# Fitting an antibody to YgiN, side chain by side chain

YgiN is a small quinol monooxygenase from bacteria of the phylum Pseudomonadota. The site in question combines a helical stretch with the neighboring edge of a β-sheet, and the binder is an antibody Fv made of a heavy (VH) and a light (VL) variable domain.

Target sequence: MTTLHIVAVLYAKAGHEARLRTRLAELVEPSRQEHGNLRYELLLDDADPRRFVFVEMWENAQSHARHHNEGPHILAFQARDWDAVEKVDVYRLTQIA

Starting antibody: VH: QVQLQESGPGLVKPSETLSLTCTVSGFFIQWFNWHWVRQAPGKGLEWLGVIDYLGDTDYNTPFTSRLTISVDTSKNQFSLKLSSVTAADTAVYYCARGFDRALSHWGQGTLVTVSS VL: EIVLTQSPDFQSVTPKEKVTITCRASQSVSSYLHWYQQKPDQSPKLLIKHASTLESGIPSRFSGSGSGTDFTLTINSLEAEDAATYYCQQSNSGSWTFGQGTKLEIK

A model of the two together, with the target as the first chain:
């Protein structure tokens, strides 16, 4: 099984930065407690207060899929707080150094 | 308003490739899982497959050799290609959003007729 | 492949009556069984997910129950707008599958 590296970049809609920050931060500790999570970090771009970055590492793609598709905290966020998000970029990454 | 809309040719010749595109608005395609479902005239619903948020696909067993689902993130679109079609592939084709193990949002559907 | 068999295939019902539609799975699908309504010339619409959870915006006269292999959709006090074909669908494992559908008509 191959370790999965994810970078997810979420952009808040103008005026929703504080709400999105709070709701994204709430995802961190529950995600770190999930089976197969190796890293789950939320970062804010110093130059753009609307840009939030998740840096994630998972034992395999299956553990990330359970998190993304079935995680109760993730499903709640997707159902409740999606209207604060302007754009999302998700990168599946391979470690090369 | 969240919307999915299918587009593509309504008529395809036998042995050729059926090609459809689903345009998604109100959701970012990279965040969710995207499905194709079809319904032959007067018949029930048939699940064709899914492309997940990472670009990995899973196809219904009868279609594994003929079906390709792909995504174009720059256009917020995902697509279906079904090769070597026959009259049995005549159906209304729906795109749908997967959420919480169900199909939460559906396109309006587009009829594709396979005829010479 | 998990086969879903609905009963009945067709039912003609009087308004305000209670309607029950069943869905039987060929093997356990746990609670990953969902119900859809499809009116003529329209797309399917999700009614109930996870056997019993009513989707937002769906009237409370719709309810679902069951787990494992035996599932039921109930419409209490049927209304004319409920004339449609109803499908169950499983997402437990393997390829997702639908039941063959149950067509309801109003007398």
């Amino acid at each position: 099984m191959t370790t999965l590296h994810i970078v997810a970049v979420l952009y808040a809609k103008a005026g929703h930065e504080a709400r999105l920050r709070t709701r994204l931060a709430e995802l961190v500790e529950p995600s770190r407690q999930e089976h197969g999570n190796l890293r789950y970090e939320l970062l804010l771009d110093d130059a753009d207060p609307r840009r939030f970055v998740f840096v994630e590492m998972w034992e395999n793609a299956q553990s990330h899929a359970r998190h993304h598709n079935e995680g109760p905290h993730i499903l709640a966020f997707q159902a409740r707080d999606w209207d604060a998000v302007e754009k999302v970029d998700v990168y599946r990454l391979t470690q090369i150094a | 308003q969240v919307q999915l809309q299918e587009s593509g040719p309504g008529l395809v010749k036998p042995s050729e490739t059926l090609s459809l595109t689903c345009t998604v608005s109100g959701f970012f395609i990279q965040w969710f899982n995207w499905h194709w479902v079809r319904q032959a005239p007067g018949k029930g619903l048939e699940w064709l497959g899914v492309i997940d948020y990472l670009g990995d696909t899973d196809y219904n067993t009868p279609f594994t050799s003929r079906l390709t689902i792909s995504v174009d993130t720059s256009k917020n679109q995902f697509s279906l290609k079904l090769s070597s079609v026959t009259a049995a592939d005549t159906a209304v084709y729906y795109c749908a959003r997967g959420f919480d193990r169900a199909l939460s949002h559906w396109g309006q559907g587009t009829l594709v007729t396979v005829s010479s | 492949e998990i086969v879903l068999t609905q009963s009945p295939d067709f039912q003609s019902v009087t308004p305000k009556e209670k309607v029950t539609i069943t869905c039987r799975a060929s093997q356990s699908v746990s609670s990953y069984l969902h119900w859809y309504q499809q009116k003529p010339d329209q797309s399917p619409k999700l009614l109930i997910k996870h056997a019993s959870t009513l989707e937002s915006g769906i009237p409370s006269r719709f309810s679902g129950s069951g787990s494992g292999t035996d599932f039921t959709l109930t419409i209490n006090s049927l209304e004319a707008e409920d004339a449609a074909t109803y499908y169950c669908q499983q997402s437990n494992s393997g390829s997702w599958t639908f039941g063959q559908g149950t067509k309801l008509e109003i007398k």

Residues are numbered sequentially along each chain, not by an antibody convention. Every structure and binding change here comes from computation, and none from measurement.

The target's helices present polar His64, His68, Asn69 and Glu70, followed by Leu75, Gln78 and Trp82. The strand adds Val88, Val90 and Arg92. The starting antibody meets this surface with its three VH binding loops, CDR-H1, CDR-H2 and CDR-H3. Each variant is built on and compared with the parent sequence, meaning the best design up to that point.

## CDR-H1 against helix and strand

The first mutation is VH Trp31Phe. The tryptophan rests against target Leu10, Gln78, Trp82 and Val88, and its backbone hydrogen-bonds to His68. The resulting antibody is predicted to be a far looser binder than the parent sequence. No reliable bound arrangement emerges, so the reason is a guess: a smaller, rigid ring may be unable to reach the same surfaces.

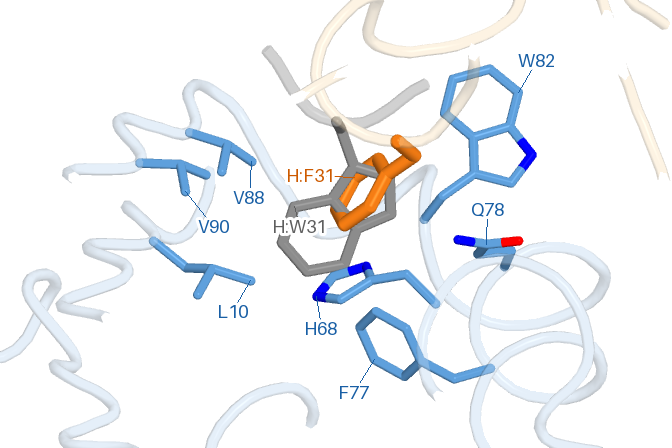
VH Trp31Phe, with the old side chain in gray, the new one in orange and target residues, including Leu10, His68, Trp82 and Val88, in blue. Here and below, any dashes link polar atoms that lie close in one sampled model; a bond that most other predictions lack is treated as absent in the text.

VH Asn33Ser shortens a side chain that hydrogen-bonds to target Asn69. Predicted affinity goes down. Serine keeps no consistent contact with the target, probably because its hydroxyl falls short of where the amide reaches.

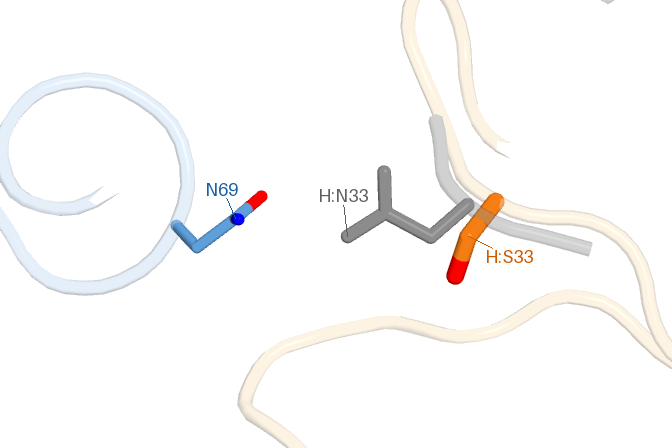
VH Asn33Ser beside target Asn69.

## Across the VH loops

VH Leu54Ile reshapes a CDR-H2 residue lying against target Ile6 and Arg92. In the model, this seems highly unfavorable to binding, and the antibody cannot be placed with confidence. Isoleucine is the same size but branches closer to the backbone, which may crowd the loop.

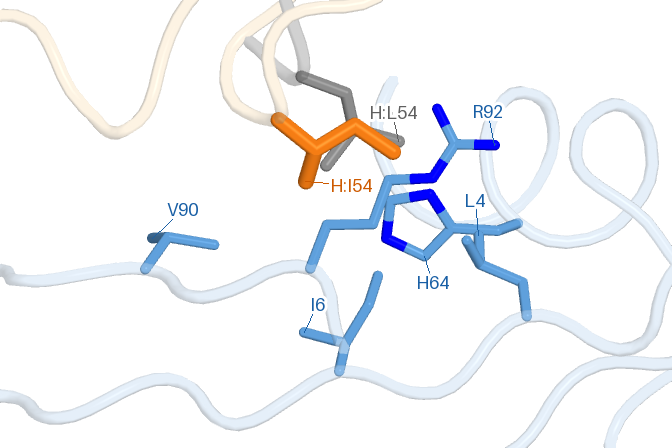
VH Leu54Ile near target Ile6, His64, Val90 and Arg92.

Next door is VH Tyr53Thr. The tyrosine leans on target His64 and His68, and hydrogen-bonds to the His64 side chain and the backbone of His64 and Ala65. The mutation makes predicted binding much weaker. There is no dependable complex to inspect, but threonine is probably too short to replace either the ring or its distant hydroxyl.

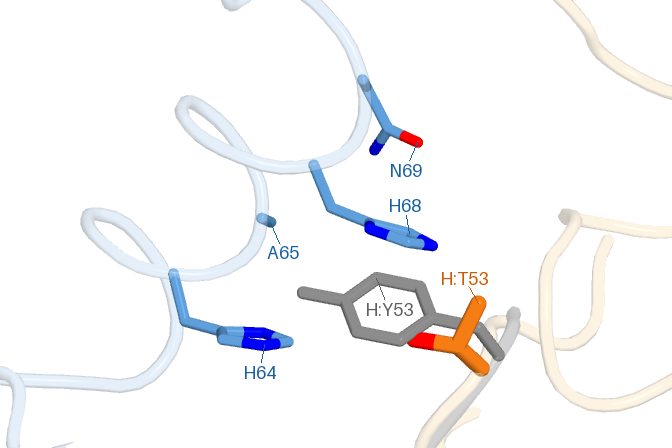
VH Tyr53Thr with target His64, Ala65, His68 and Asn69.

In CDR-H3, VH Phe99Ile replaces a ring that sits on target Leu75 and Gln78. The modelled interface is far less stable, and its geometry is uncertain. A flat aromatic face may suit this helical surface better than a branched side chain does.

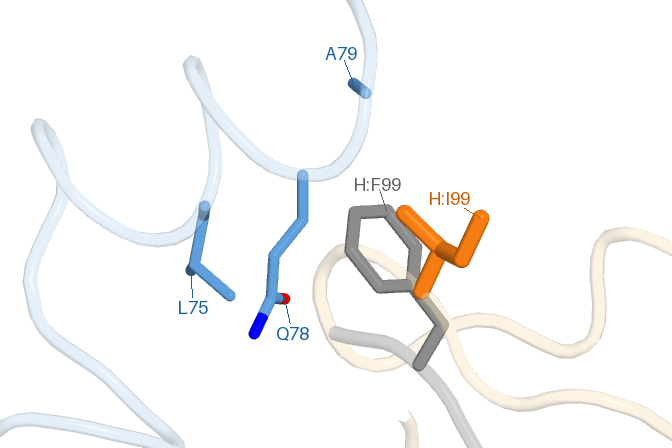
VH Phe99Ile next to target Leu75, Gln78 and Ala79.

VH Gln30Ile + Phe99Val changes that ring along with a glutamine that hydrogen-bonds to the backbone of target Val90. Edited this way, the antibody is expected to bind much less strongly. No trustworthy placement results. Isoleucine cannot make the side-chain hydrogen bond and valine lacks the ring, but their effects cannot be separated here.

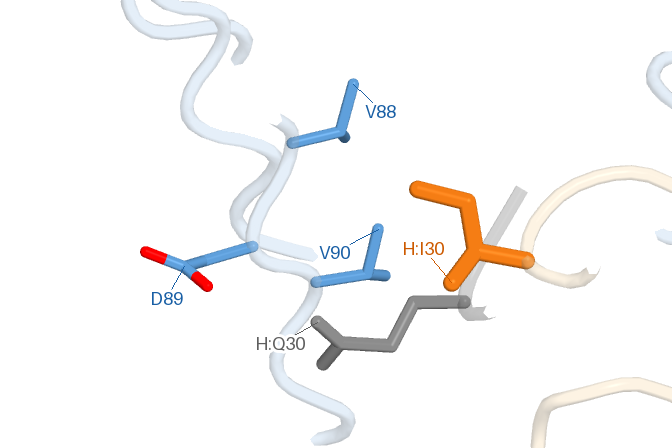
VH Gln30Ile alongside target Val88, Asp89 and Val90.

VH Tyr53Leu returns to the tyrosine that packs and hydrogen-bonds around the target's histidines. The result is a looser predicted binder than the parent sequence. Leucine still touches His64 and His68 but makes none of the hydrogen bonds, suggesting that hydrophobic bulk does only part of the job.

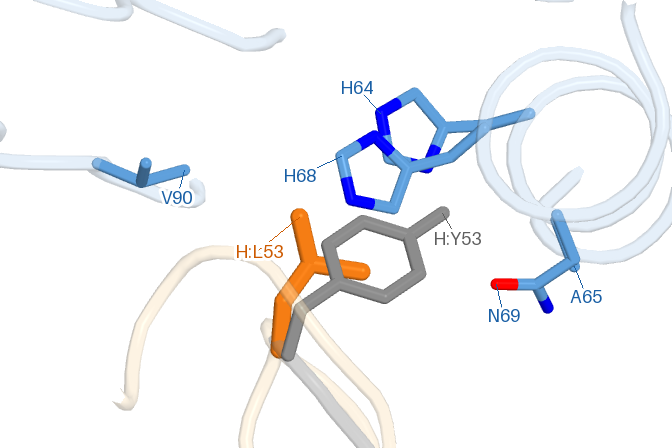
VH Tyr53Leu facing target His64, Ala65 and His68.

VH Arg101Met exchanges an arginine, salt-bridged to target Glu70, for an uncharged side chain. Predicted affinity goes up, and this variant becomes the parent sequence. Methionine lies against Glu70, and VL Tyr32 now both touches that glutamate and hydrogen-bonds to it, while VH Phe99 loses contact with target Gln78. Exposed salt bridges often contribute little because water competes for both charges, so the new packing and hydrogen bond may be the better trade.

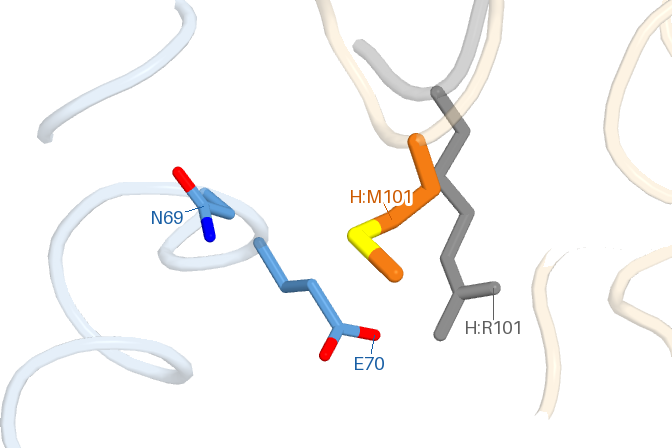
VH Arg101Met beside target Asn69 and Glu70.

VH Gly26Ile + Asp100Ser alters a glycine with no regular target contact and an aspartate resting on target Leu75. The pair appears unfavorable to computed binding. VH Ile26 only grazes target Trp82, VH Ser100 still meets Leu75, and VH Phe99 regains Gln78. These contacts do not explain the decline.

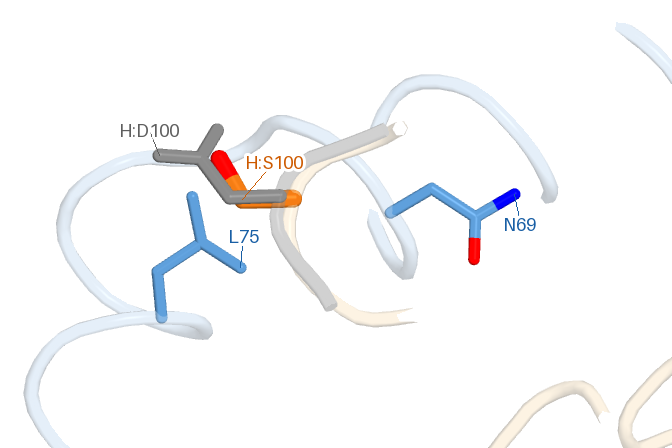
VH Asp100Ser with target Asn69 and Leu75.

## The histidine patch and the VL edge

VH Tyr53Asn puts a small amide in place of the tyrosine, which in this parent sequence hydrogen-bonds to target His64 and touches both His64 and His68. The mutation makes modelled binding weaker. Asparagine contacts and hydrogen-bonds to His68 but leaves His64, which VH Leu54 now touches. A polar group apparently cannot stand in for a ring that spans both histidines.

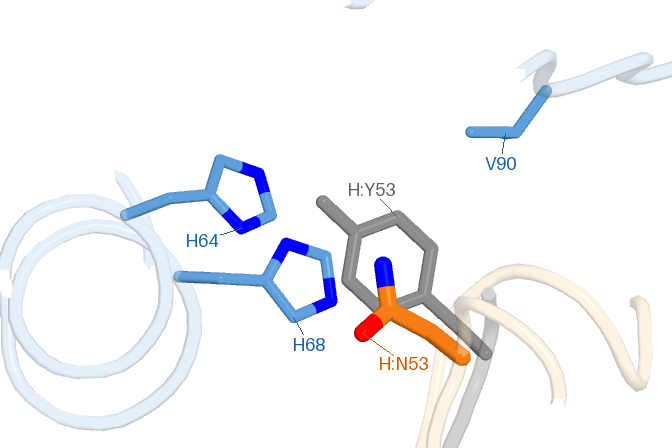
VH Tyr53Asn among target His64, His68 and Val90.

VL Asn92Tyr enlarges a CDR-L3 residue that has no lasting contact with the target. The predicted interface is about as stable as before, and the mutation is not kept. Tyrosine finds no partner either, probably because the position is too far from YgiN.

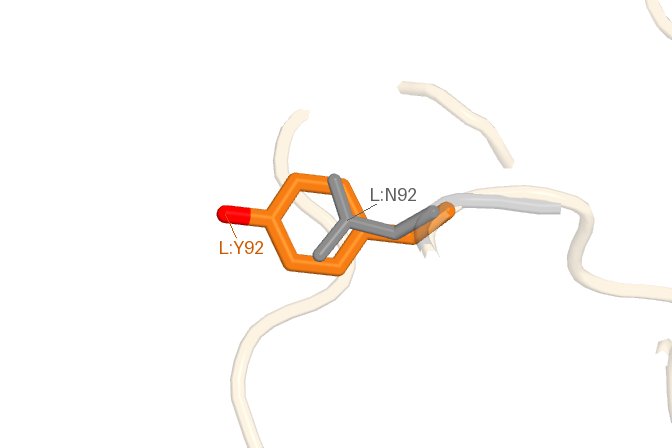
VL Asn92Tyr, with no target residue near enough to draw.

VH Tyr53Asp + Phe99Lys puts charges in place of two rings, one on the target's histidines and the other on its Leu75. With these mutations, the antibody is predicted to bind far less strongly. No convincing complex forms in the model. Lost aromatic packing and the cost of burying charges are both plausible causes, and neither mutation can be singled out.

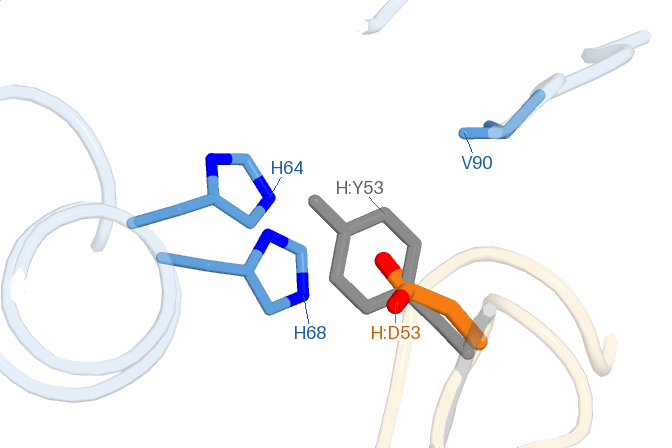
VH Tyr53Asp, laid onto the parent sequence's pose, with target His64, His68 and Val90.

## Around Trp82 and the CDR-H3 contacts

VH Trp31Met replaces a tryptophan that now packs against target Leu10 and Val88, with its backbone still bonded to His68. The resulting antibody is a tighter predicted binder and becomes the parent sequence. Methionine keeps the backbone hydrogen bond and the Val88 contact, gives up Leu10, and settles against His68, Trp82 and Val90. Its flexible chain may follow this surface in a way phenylalanine cannot, although phenylalanine was tried in an earlier parent sequence.

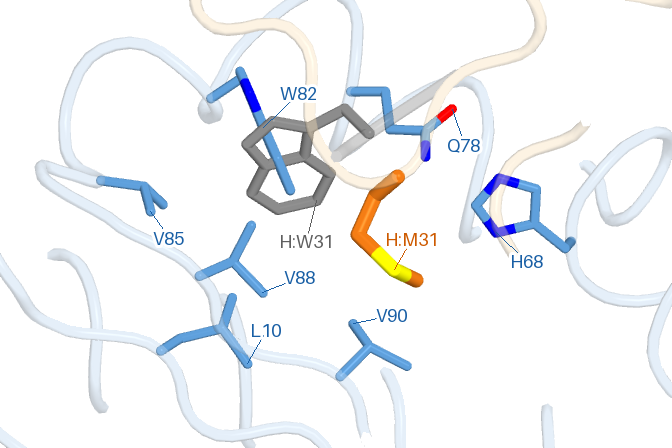
VH Trp31Met amid target Leu10, His68, Trp82, Val88 and Val90.

VH Gln30Met + Met101Arg changes a glutamine that now only brushes target Trp82 and Val88, and restores arginine where methionine meets target Glu70. Predicted affinity drops sharply. VH Met30 packs against Val88 and the salt bridge returns, but VL Tyr32 lets go of Glu70 altogether. This fits the idea that arginine keeps the tyrosine from its partner, though the mutation at position 30 may share responsibility.

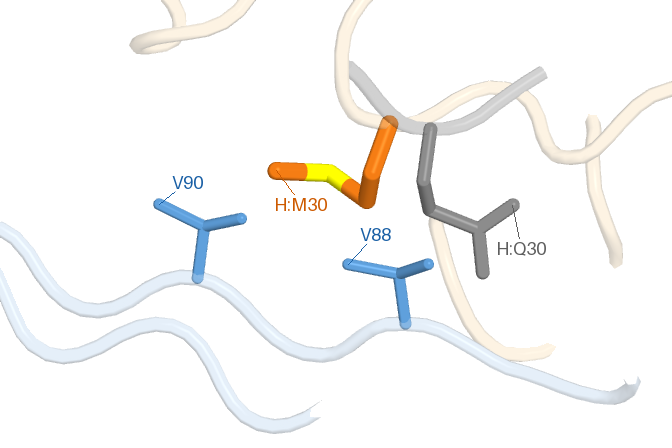
VH Gln30Met near target Val88 and Val90.

VH Phe27Leu + Phe99Tyr changes two phenylalanines, which rest on target Trp82 and Leu75 respectively. Together they seem favorable to predicted binding, and both are kept. Leucine maintains the Trp82 contact, while tyrosine stays on Leu75 and adds a hydrogen bond to its backbone. Adding a polar anchor while keeping the ring is a plausible explanation, but neither mutation is tested alone.

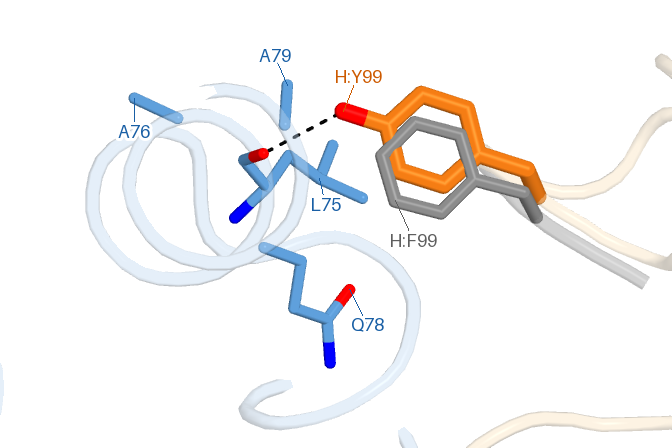
VH Phe99Tyr beside target Leu75, Ala76, Gln78 and Ala79.

## The whole interface

The best design overall carries VH Phe27Leu + Trp31Met + Phe99Tyr + Arg101Met. It is predicted to bind far better than the starting antibody, and its interface is modelled with confidence.

Final antibody: VH: QVQLQESGPGLVKPSETLSLTCTVSGLFIQMFNWHWVRQAPGKGLEWLGVIDYLGDTDYNTPFTSRLTISVDTSKNQFSLKLSSVTAADTAVYYCARGYDMALSHWGQGTLVTVSS VL: EIVLTQSPDFQSVTPKEKVTITCRASQSVSSYLHWYQQKPDQSPKLLIKHASTLESGIPSRFSGSGSGTDFTLTINSLEAEDAATYYCQQSNSGSWTFGQGTKLEIK

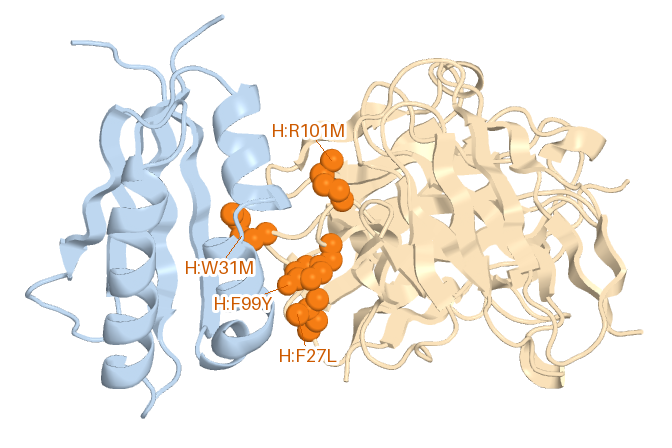
The final complex, with the target in pale blue, the antibody in pale orange and the side chains that differ from the start as orange spheres.

Over target Trp82, Val88 and Val90, the predictions favor a hydrophobic CDR-H1, with flexible methionine at VH 31. Leucine serves at VH 27, at least alongside VH Tyr99. VH Phe28 and Phe32 also cover Trp82, though neither is varied.

On the helices, the predictions favor rings that can also hydrogen-bond: VH Tyr53 at target His64 and His68, and VH Tyr99 at target Leu75. VH Asn33 supplies the reach to target Asn69. At target Glu70, uncharged VH Met101 working with VL Tyr32 is preferred to an arginine salt bridge. Target Arg92 is met by VH Leu54 and by a salt bridge from VH Asp56, whose value is untested.

The changes to avoid, by these predictions, are smaller nonaromatic residues at VH 53 and 99, serine at VH 33, and two swaps that look conservative on paper: phenylalanine at VH 31 and isoleucine at VH 54.